A binder for this site on a GIY-YIG domain-containing protein from Bacteroidota had to satisfy a chemically mixed surface. Helices, a strand and loops placed isoleucine, leucine and valine beside charged and polar residues. Covering the hydrocarbon can favor binding, but polar groups stripped of water need new partners.

Target sequence: MKETIKPISIEIKGKTLESAYSVYIVVVYYGSKKYFYIGQTGDTKAISARSPFYRISAHLSYYAKSSQNQIFEGMADLLGKTYSDRESMENILKESTIQIHSFPVIAFSYKTKEANDLDTHHNHRKIVLKIEKAAIKWLAKHKKEHFILNKNYNKIPQNCVDVLSEDSHFIQITQFLQKLIDSENPLETK

Starting nanobody sequence: QVQLVESGGGSVQAGGSLRLSCAASGSTLSNYNLGWFRQAPGKEREGVAALLPLYGVTYYANSVKGRFTVSLDNAKNTVYLQMNSLKPEDTALYYCAARHSGTWDALSVSGIDYWGQGTQVTVSA

Numbering ran sequentially along each chain, without an antibody scheme. All structures and outcomes here were predicted by computation, and none was tested experimentally.

At the start, the nanobody's CDR2 loop lay along the target's helical stretch from N123 to I131. In CDR3, W104 touched the target's V105, I106, I127 and H169, while framework K65 formed salt bridges with the target's D117 and D119. Below, mutated residues are the nanobody's, and their partners are the target's.

## Design 1: positions 55, 56 and 100

The mutations were Y55→F and G56→P in CDR2, and H100→V in CDR3. Y55 had packed against I127, K130, I131, L164 and D167, also hydrogen-bonding to D167. G56 had grazed K126, and H100 had no lasting contact.

Predicted affinity was higher, and all three mutations were carried forward. F55 gave up the D167 contacts, kept the others and gained a backbone hydrogen bond to K130. The P56 backbone bonded to K126, V100 had no steady partner, and the nanobody's N31 now touched E166. Phenylalanine may have suited the largely nonpolar patch while proline stiffened the loop, but their contributions could not be separated.

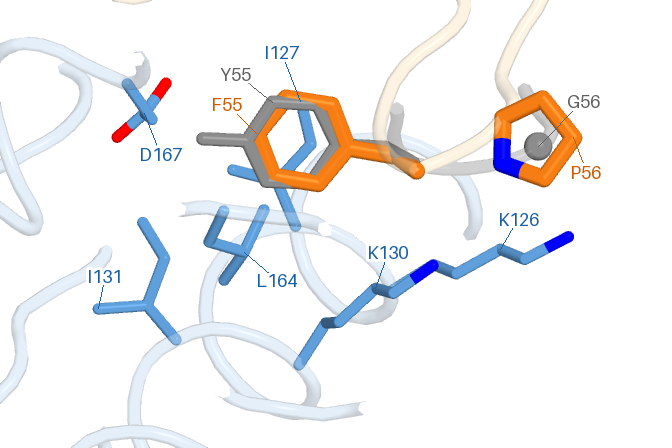
Y55→F and G56→P near K126, I127, K130 and D167, with old side chains gray, new ones orange and target residues blue. Dashes in these pictures mark polar contacts in a single prediction; the text counts only contacts that most of the models share.

## Design 2: positions 55, 57 and 103

F55→L and V57→I were combined with T103→N in CDR3. F55 had covered the I127/I131/L164 patch, V57 had rested against N123, K126 and I127, and T103 had brushed H169.

The design scored far below design 1, with no reliable binding pose. Both CDR2 positions stayed hydrophobic, so shape may have mattered as well as polarity.

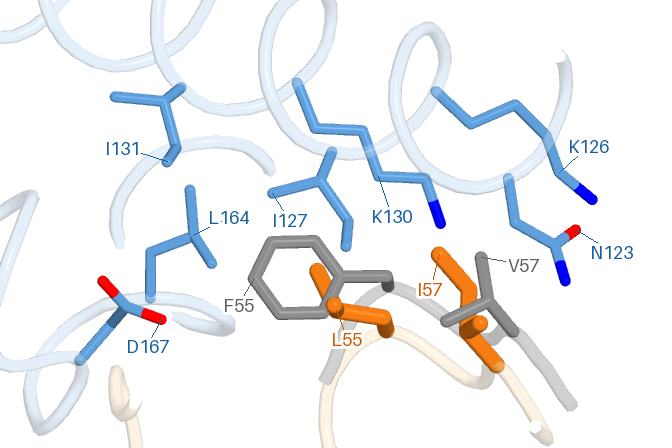
F55→L and V57→I beside N123, K126, I127, I131 and L164.

## Design 3: positions 54 and 55

L54→G accompanied F55→Y, which restored the starting tyrosine at the nonpolar patch. L54 had packed against D167 and bonded to K130 through its backbone.

This was a far poorer predicted binder than design 1. Y55 regained the D167 hydrogen bond but lost I131 and the backbone bond to K130, while G54 only skimmed V163 and L164. The nanobody's N31 and Y59 lost contact with E166 and T120, respectively. Glycine may have loosened the loop more than one hydrogen bond could repay.

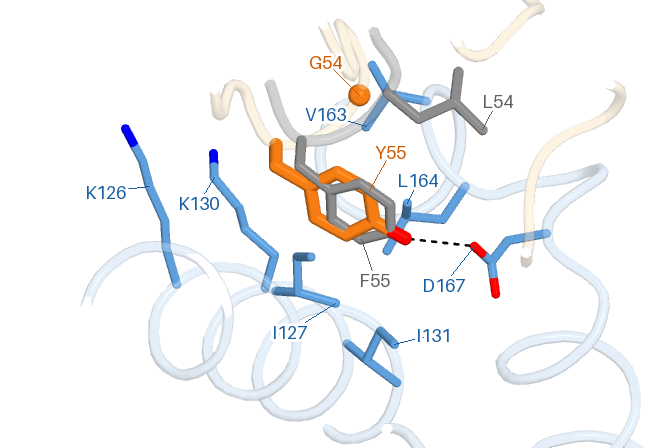
L54→G and F55→Y near K130, I131, V163, L164 and D167.

## Design 4: positions 56, 59 and 102

The mutations were P56→S, Y59→K and G102→N. P56 had bonded to K126, and CDR3's G102 had lightly touched S168 and H169. Y59, in CDR2, had lain against T120, N123 and H124, hydrogen-bonding to H124.

They were predicted to destabilize the complex severely relative to design 1, leaving its geometry uncertain. Flexible lysine may have been a poor substitute for a flat ring against the helix.

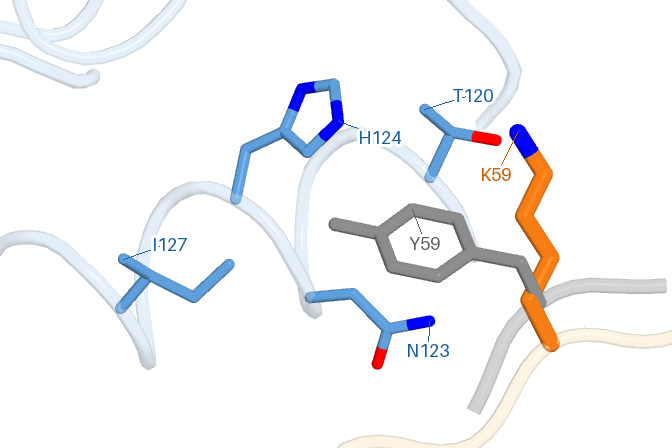
Y59→K beside T120, N123 and H124.

## Design 5: positions 54 and 57

L54→F enlarged the residue against D167, and V57→N put an amide where valine had met N123, K126 and I127.

Predicted affinity was much lower than for design 1, and no dependable pose emerged. The ring could have crowded its neighbors, or the amide could have been partly buried without a partner.

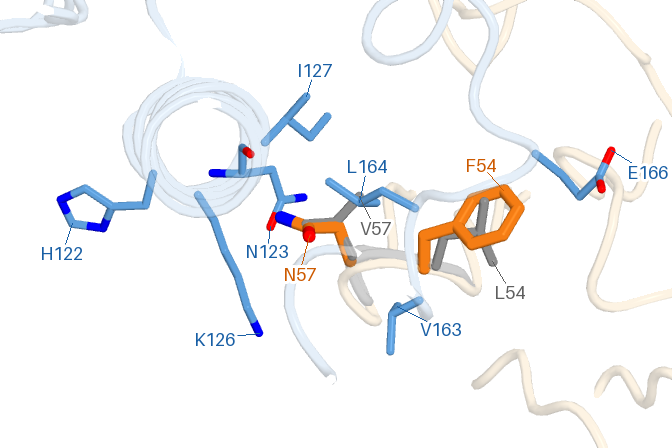
L54→F and V57→N laid onto the earlier design's pose, near N123, K126, I127 and L164.

## Design 6: positions 59 and 103

Y59→V shortened the side chain bonded to H124, and T103→G removed one that had grazed H169.

The pair was predicted to impair binding greatly compared with design 1, and the nanobody could not be placed with confidence. Valine could not reproduce tyrosine's reach or hydrogen bond, a plausible cost.

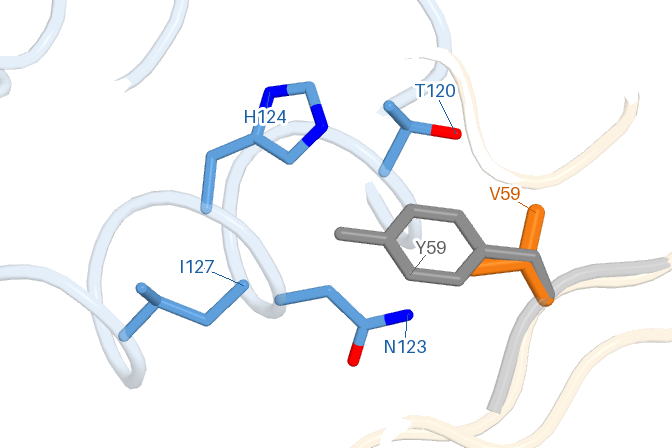
Y59→V laid onto the earlier design's pose, beside T120, N123 and H124.

## Design 7: positions 55, 56 and 101

F55→H and P56→M altered the residues that had bonded to K130 and K126. In CDR3, S101→N replaced a serine in slight contact with S168.

The result scored far below design 1 and had no well-defined pose. Histidine kept a ring, but perhaps one too polar for I127, I131 and L164.

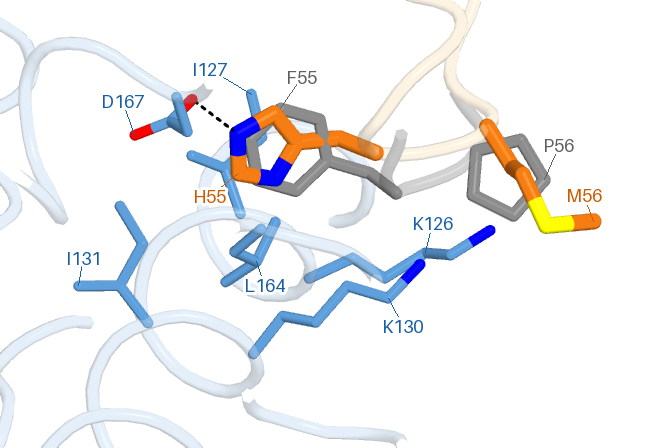
F55→H and P56→M near K126, I127, K130, I131 and L164.

## Design 8: positions 56, 57 and 105

P56→E and V57→T changed two residues contacting K126, while D105→H changed a CDR3 residue with no steady partner.

Predicted binding was far weaker than for design 1, with no trustworthy pose. Any attraction between glutamate and the target's lysines may have been outweighed by losing proline's rigidity or valine's nonpolar surface.

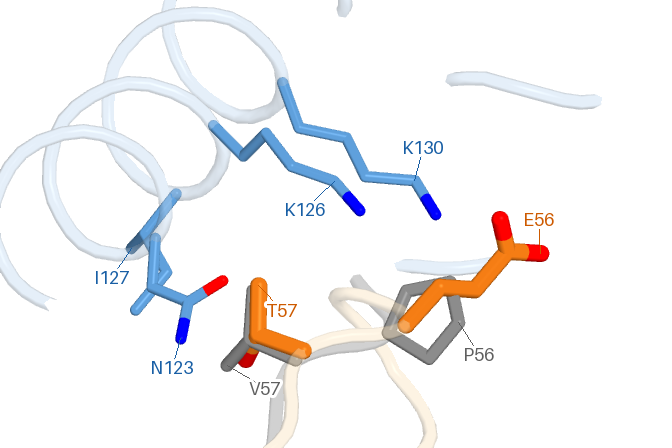
P56→E and V57→T near N123, K126, I127 and K130.

## Design 9: positions 57, 59 and 102

V57→Y, Y59→H and G102→H changed residues that had touched I127, H124 and H169, respectively.

This combination was a much poorer predicted binder than design 1, and its placement was unresolved. Rings may not have fitted where valine and glycine had been.

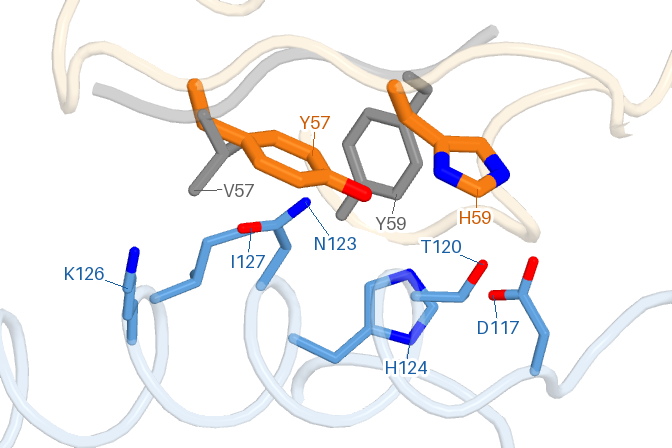
V57→Y and Y59→H beside T120, N123, H124, K126 and I127.

## Design 10: positions 31, 55 and 59

N31→Y, in CDR1, joined F55→W and Y59→T. The old residues had contacted E166, the nonpolar patch and H124, respectively.

The complex was predicted to be greatly destabilized relative to design 1, without a credible pose. Tryptophan may have been too bulky, or threonine too short.

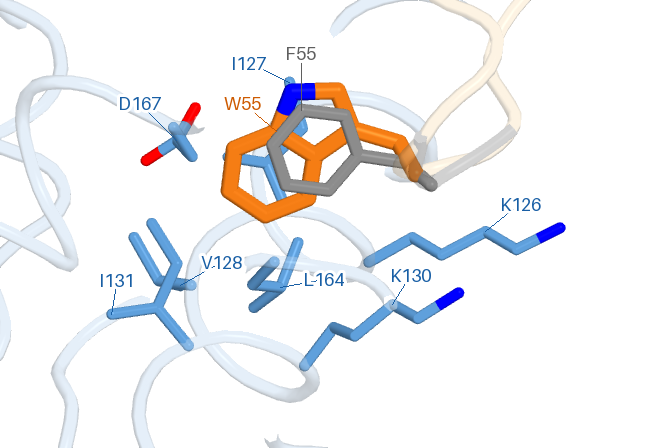
F55→W laid onto the earlier design's pose, near I127, K130, I131 and L164.

## Design 11: positions 54, 58 and 59

L54→Y, T58→A and Y59→R all lay in CDR2. L54 had touched K130 and D167, T58's backbone had bonded to N123, and Y59 had bonded to H124.

Predicted affinity fell far below that of design 1, and no reliable pose was found. Alanine could in principle keep a backbone bond, making the other two mutations likelier suspects.

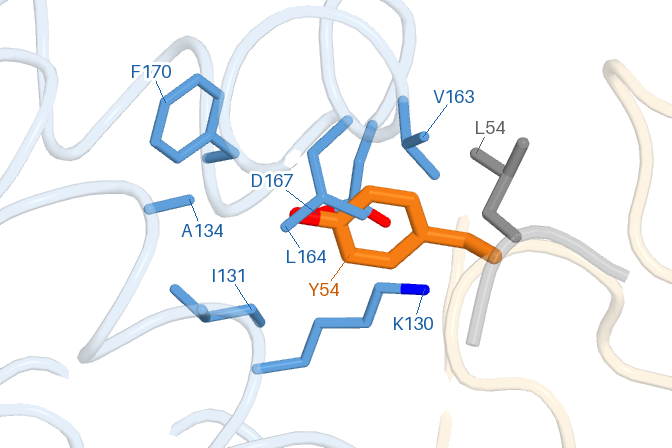
L54→Y laid onto the earlier design's pose, near K130, I131, L164 and D167.

## Design 12: positions 55, 56 and 102

F55→L and P56→A trimmed residues at the nonpolar patch and K126, while G102→T added a side chain near S168 and H169.

These mutations were predicted to impair binding severely against design 1, leaving the pose in doubt. As in design 2, leucine may have covered the patch less well than a flat ring.

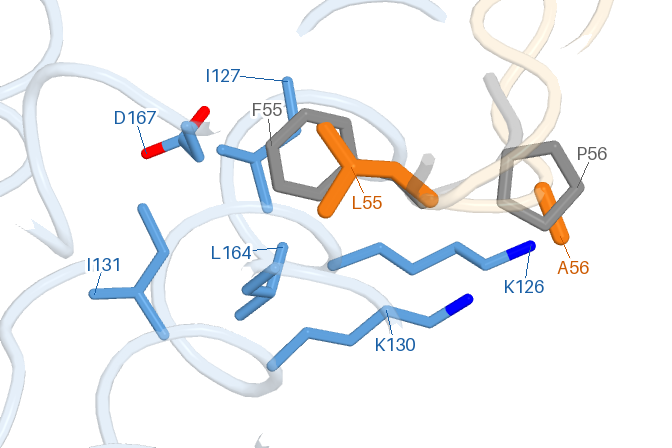
F55→L and P56→A near K126, I127, K130, I131 and L164.

## Design 13: positions 57, 102 and 105

The mutations were V57→Q, G102→H and D105→I. V57 had packed against the helix around K126, G102 had brushed S168 and H169, and D105 had lacked a steady contact.

The design scored far below design 1, with no convincing placement. Glutamine may have been too long and polar beside I127.

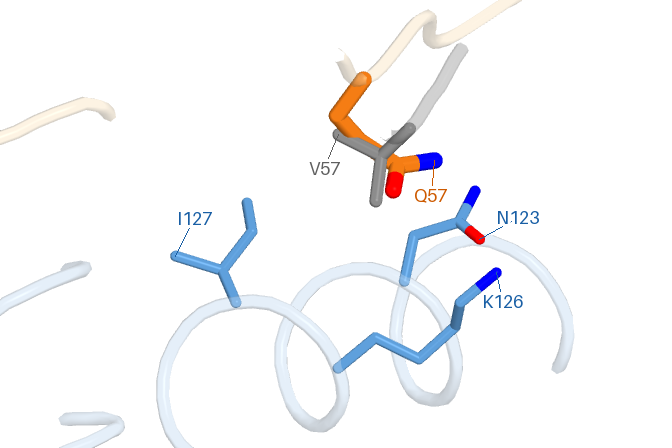
V57→Q beside N123, K126 and I127.

## Design 14: positions 55 and 102

F55→V shrank the side chain on the nonpolar patch, and G102→H enlarged the residue near S168 and H169.

Predicted affinity was again much lower than for design 1, and the pose was uncertain. Valine may have left a gap, or histidine may have crowded CDR3.

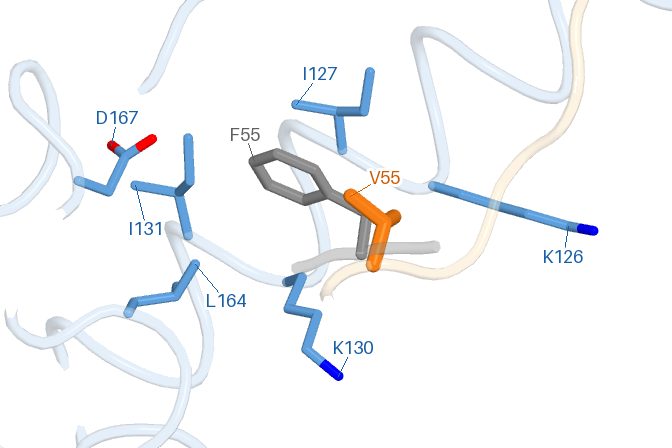
F55→V near I127, K130, I131 and L164.

## Design 15: positions 52 and 101

L52→R in CDR2 was paired with S101→G. The old residues had only grazed I127 and S168, respectively.

The pair was predicted to improve binding greatly over design 1, and this became the best design so far. R52 packed against I127, formed a salt bridge with D167 and hydrogen-bonded to H169. G101's backbone bonded to S168 and Q172. The nanobody's T103 gained packing and a hydrogen bond with P104, and F55 touched D167, although L54 lost its bond to K130.

Arginine seemed to suit the mixed surface, offering hydrocarbon to isoleucine and a positive tip to aspartate. Glycine may have let CDR3 approach more closely. Neither mutation was tried alone.

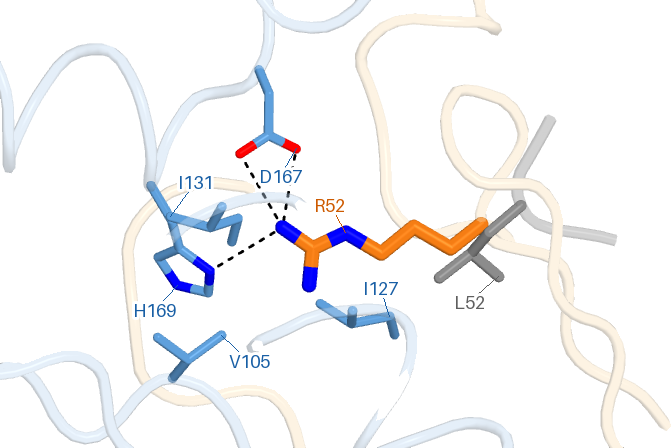
L52→R near I127, D167 and H169.

## Design 16: positions 56 and 104

P56→G reversed an earlier mutation at the K126 contact. W104→E replaced a residue that had packed against I127 and formed backbone-to-backbone hydrogen bonds with V105 and A107.

This was a far poorer predicted binder than design 15, with no dependable pose. A charge in place of a large ring beside I127 was probably costly, and glycine may also have loosened CDR2.

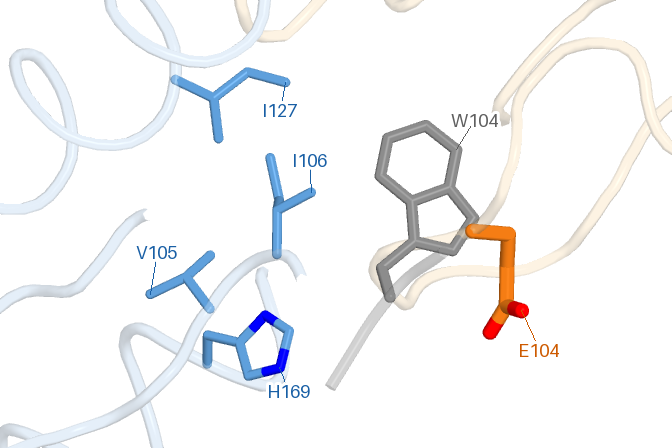
W104→E near V105, I106, I127 and H169.

## What the predictions favored

Design 15 was the best overall, carrying L52→R, Y55→F, G56→P, H100→V and S101→G. Its predicted affinity was far higher than the starting nanobody's, and its interface was modelled with confidence.

Final sequence: QVQLVESGGGSVQAGGSLRLSCAASGSTLSNYNLGWFRQAPGKEREGVAALRPLFPVTYYANSVKGRFTVSLDNAKNTVYLQMNSLKPEDTALYYCAARVGGTWDALSVSGIDYWGQGTQVTVSA

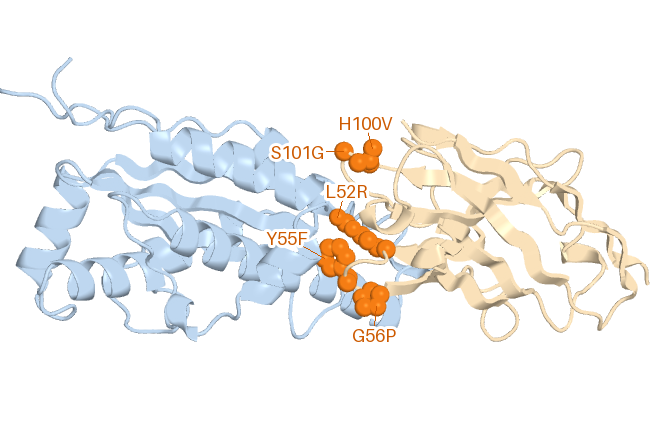
The final complex, with the target pale blue, the nanobody pale orange and side chains that differ from the start as orange spheres.

The predictions favored nonpolar cover for the target's I127, supplied by the nanobody's F55, V57, W104 and the stem of R52, whose charged end met D167 and H169. Along the target's helix they favored leucine at nanobody position 54, phenylalanine at 55, proline at 56, compact valine at 57 and tyrosine at 59 to reach H124. In CDR3, glycines at 101 and 102 offered backbone bonds to the target's S168, Q172 and H169, while T103 and W104 engaged its P104–A107 segment.

They disfavored designs that resized or added polarity to the side chains at 54–57, replaced Y59, gave position 102 a side chain or put a charge at 104. Because mutations always came in groups, these preferences remained inferences about individual positions.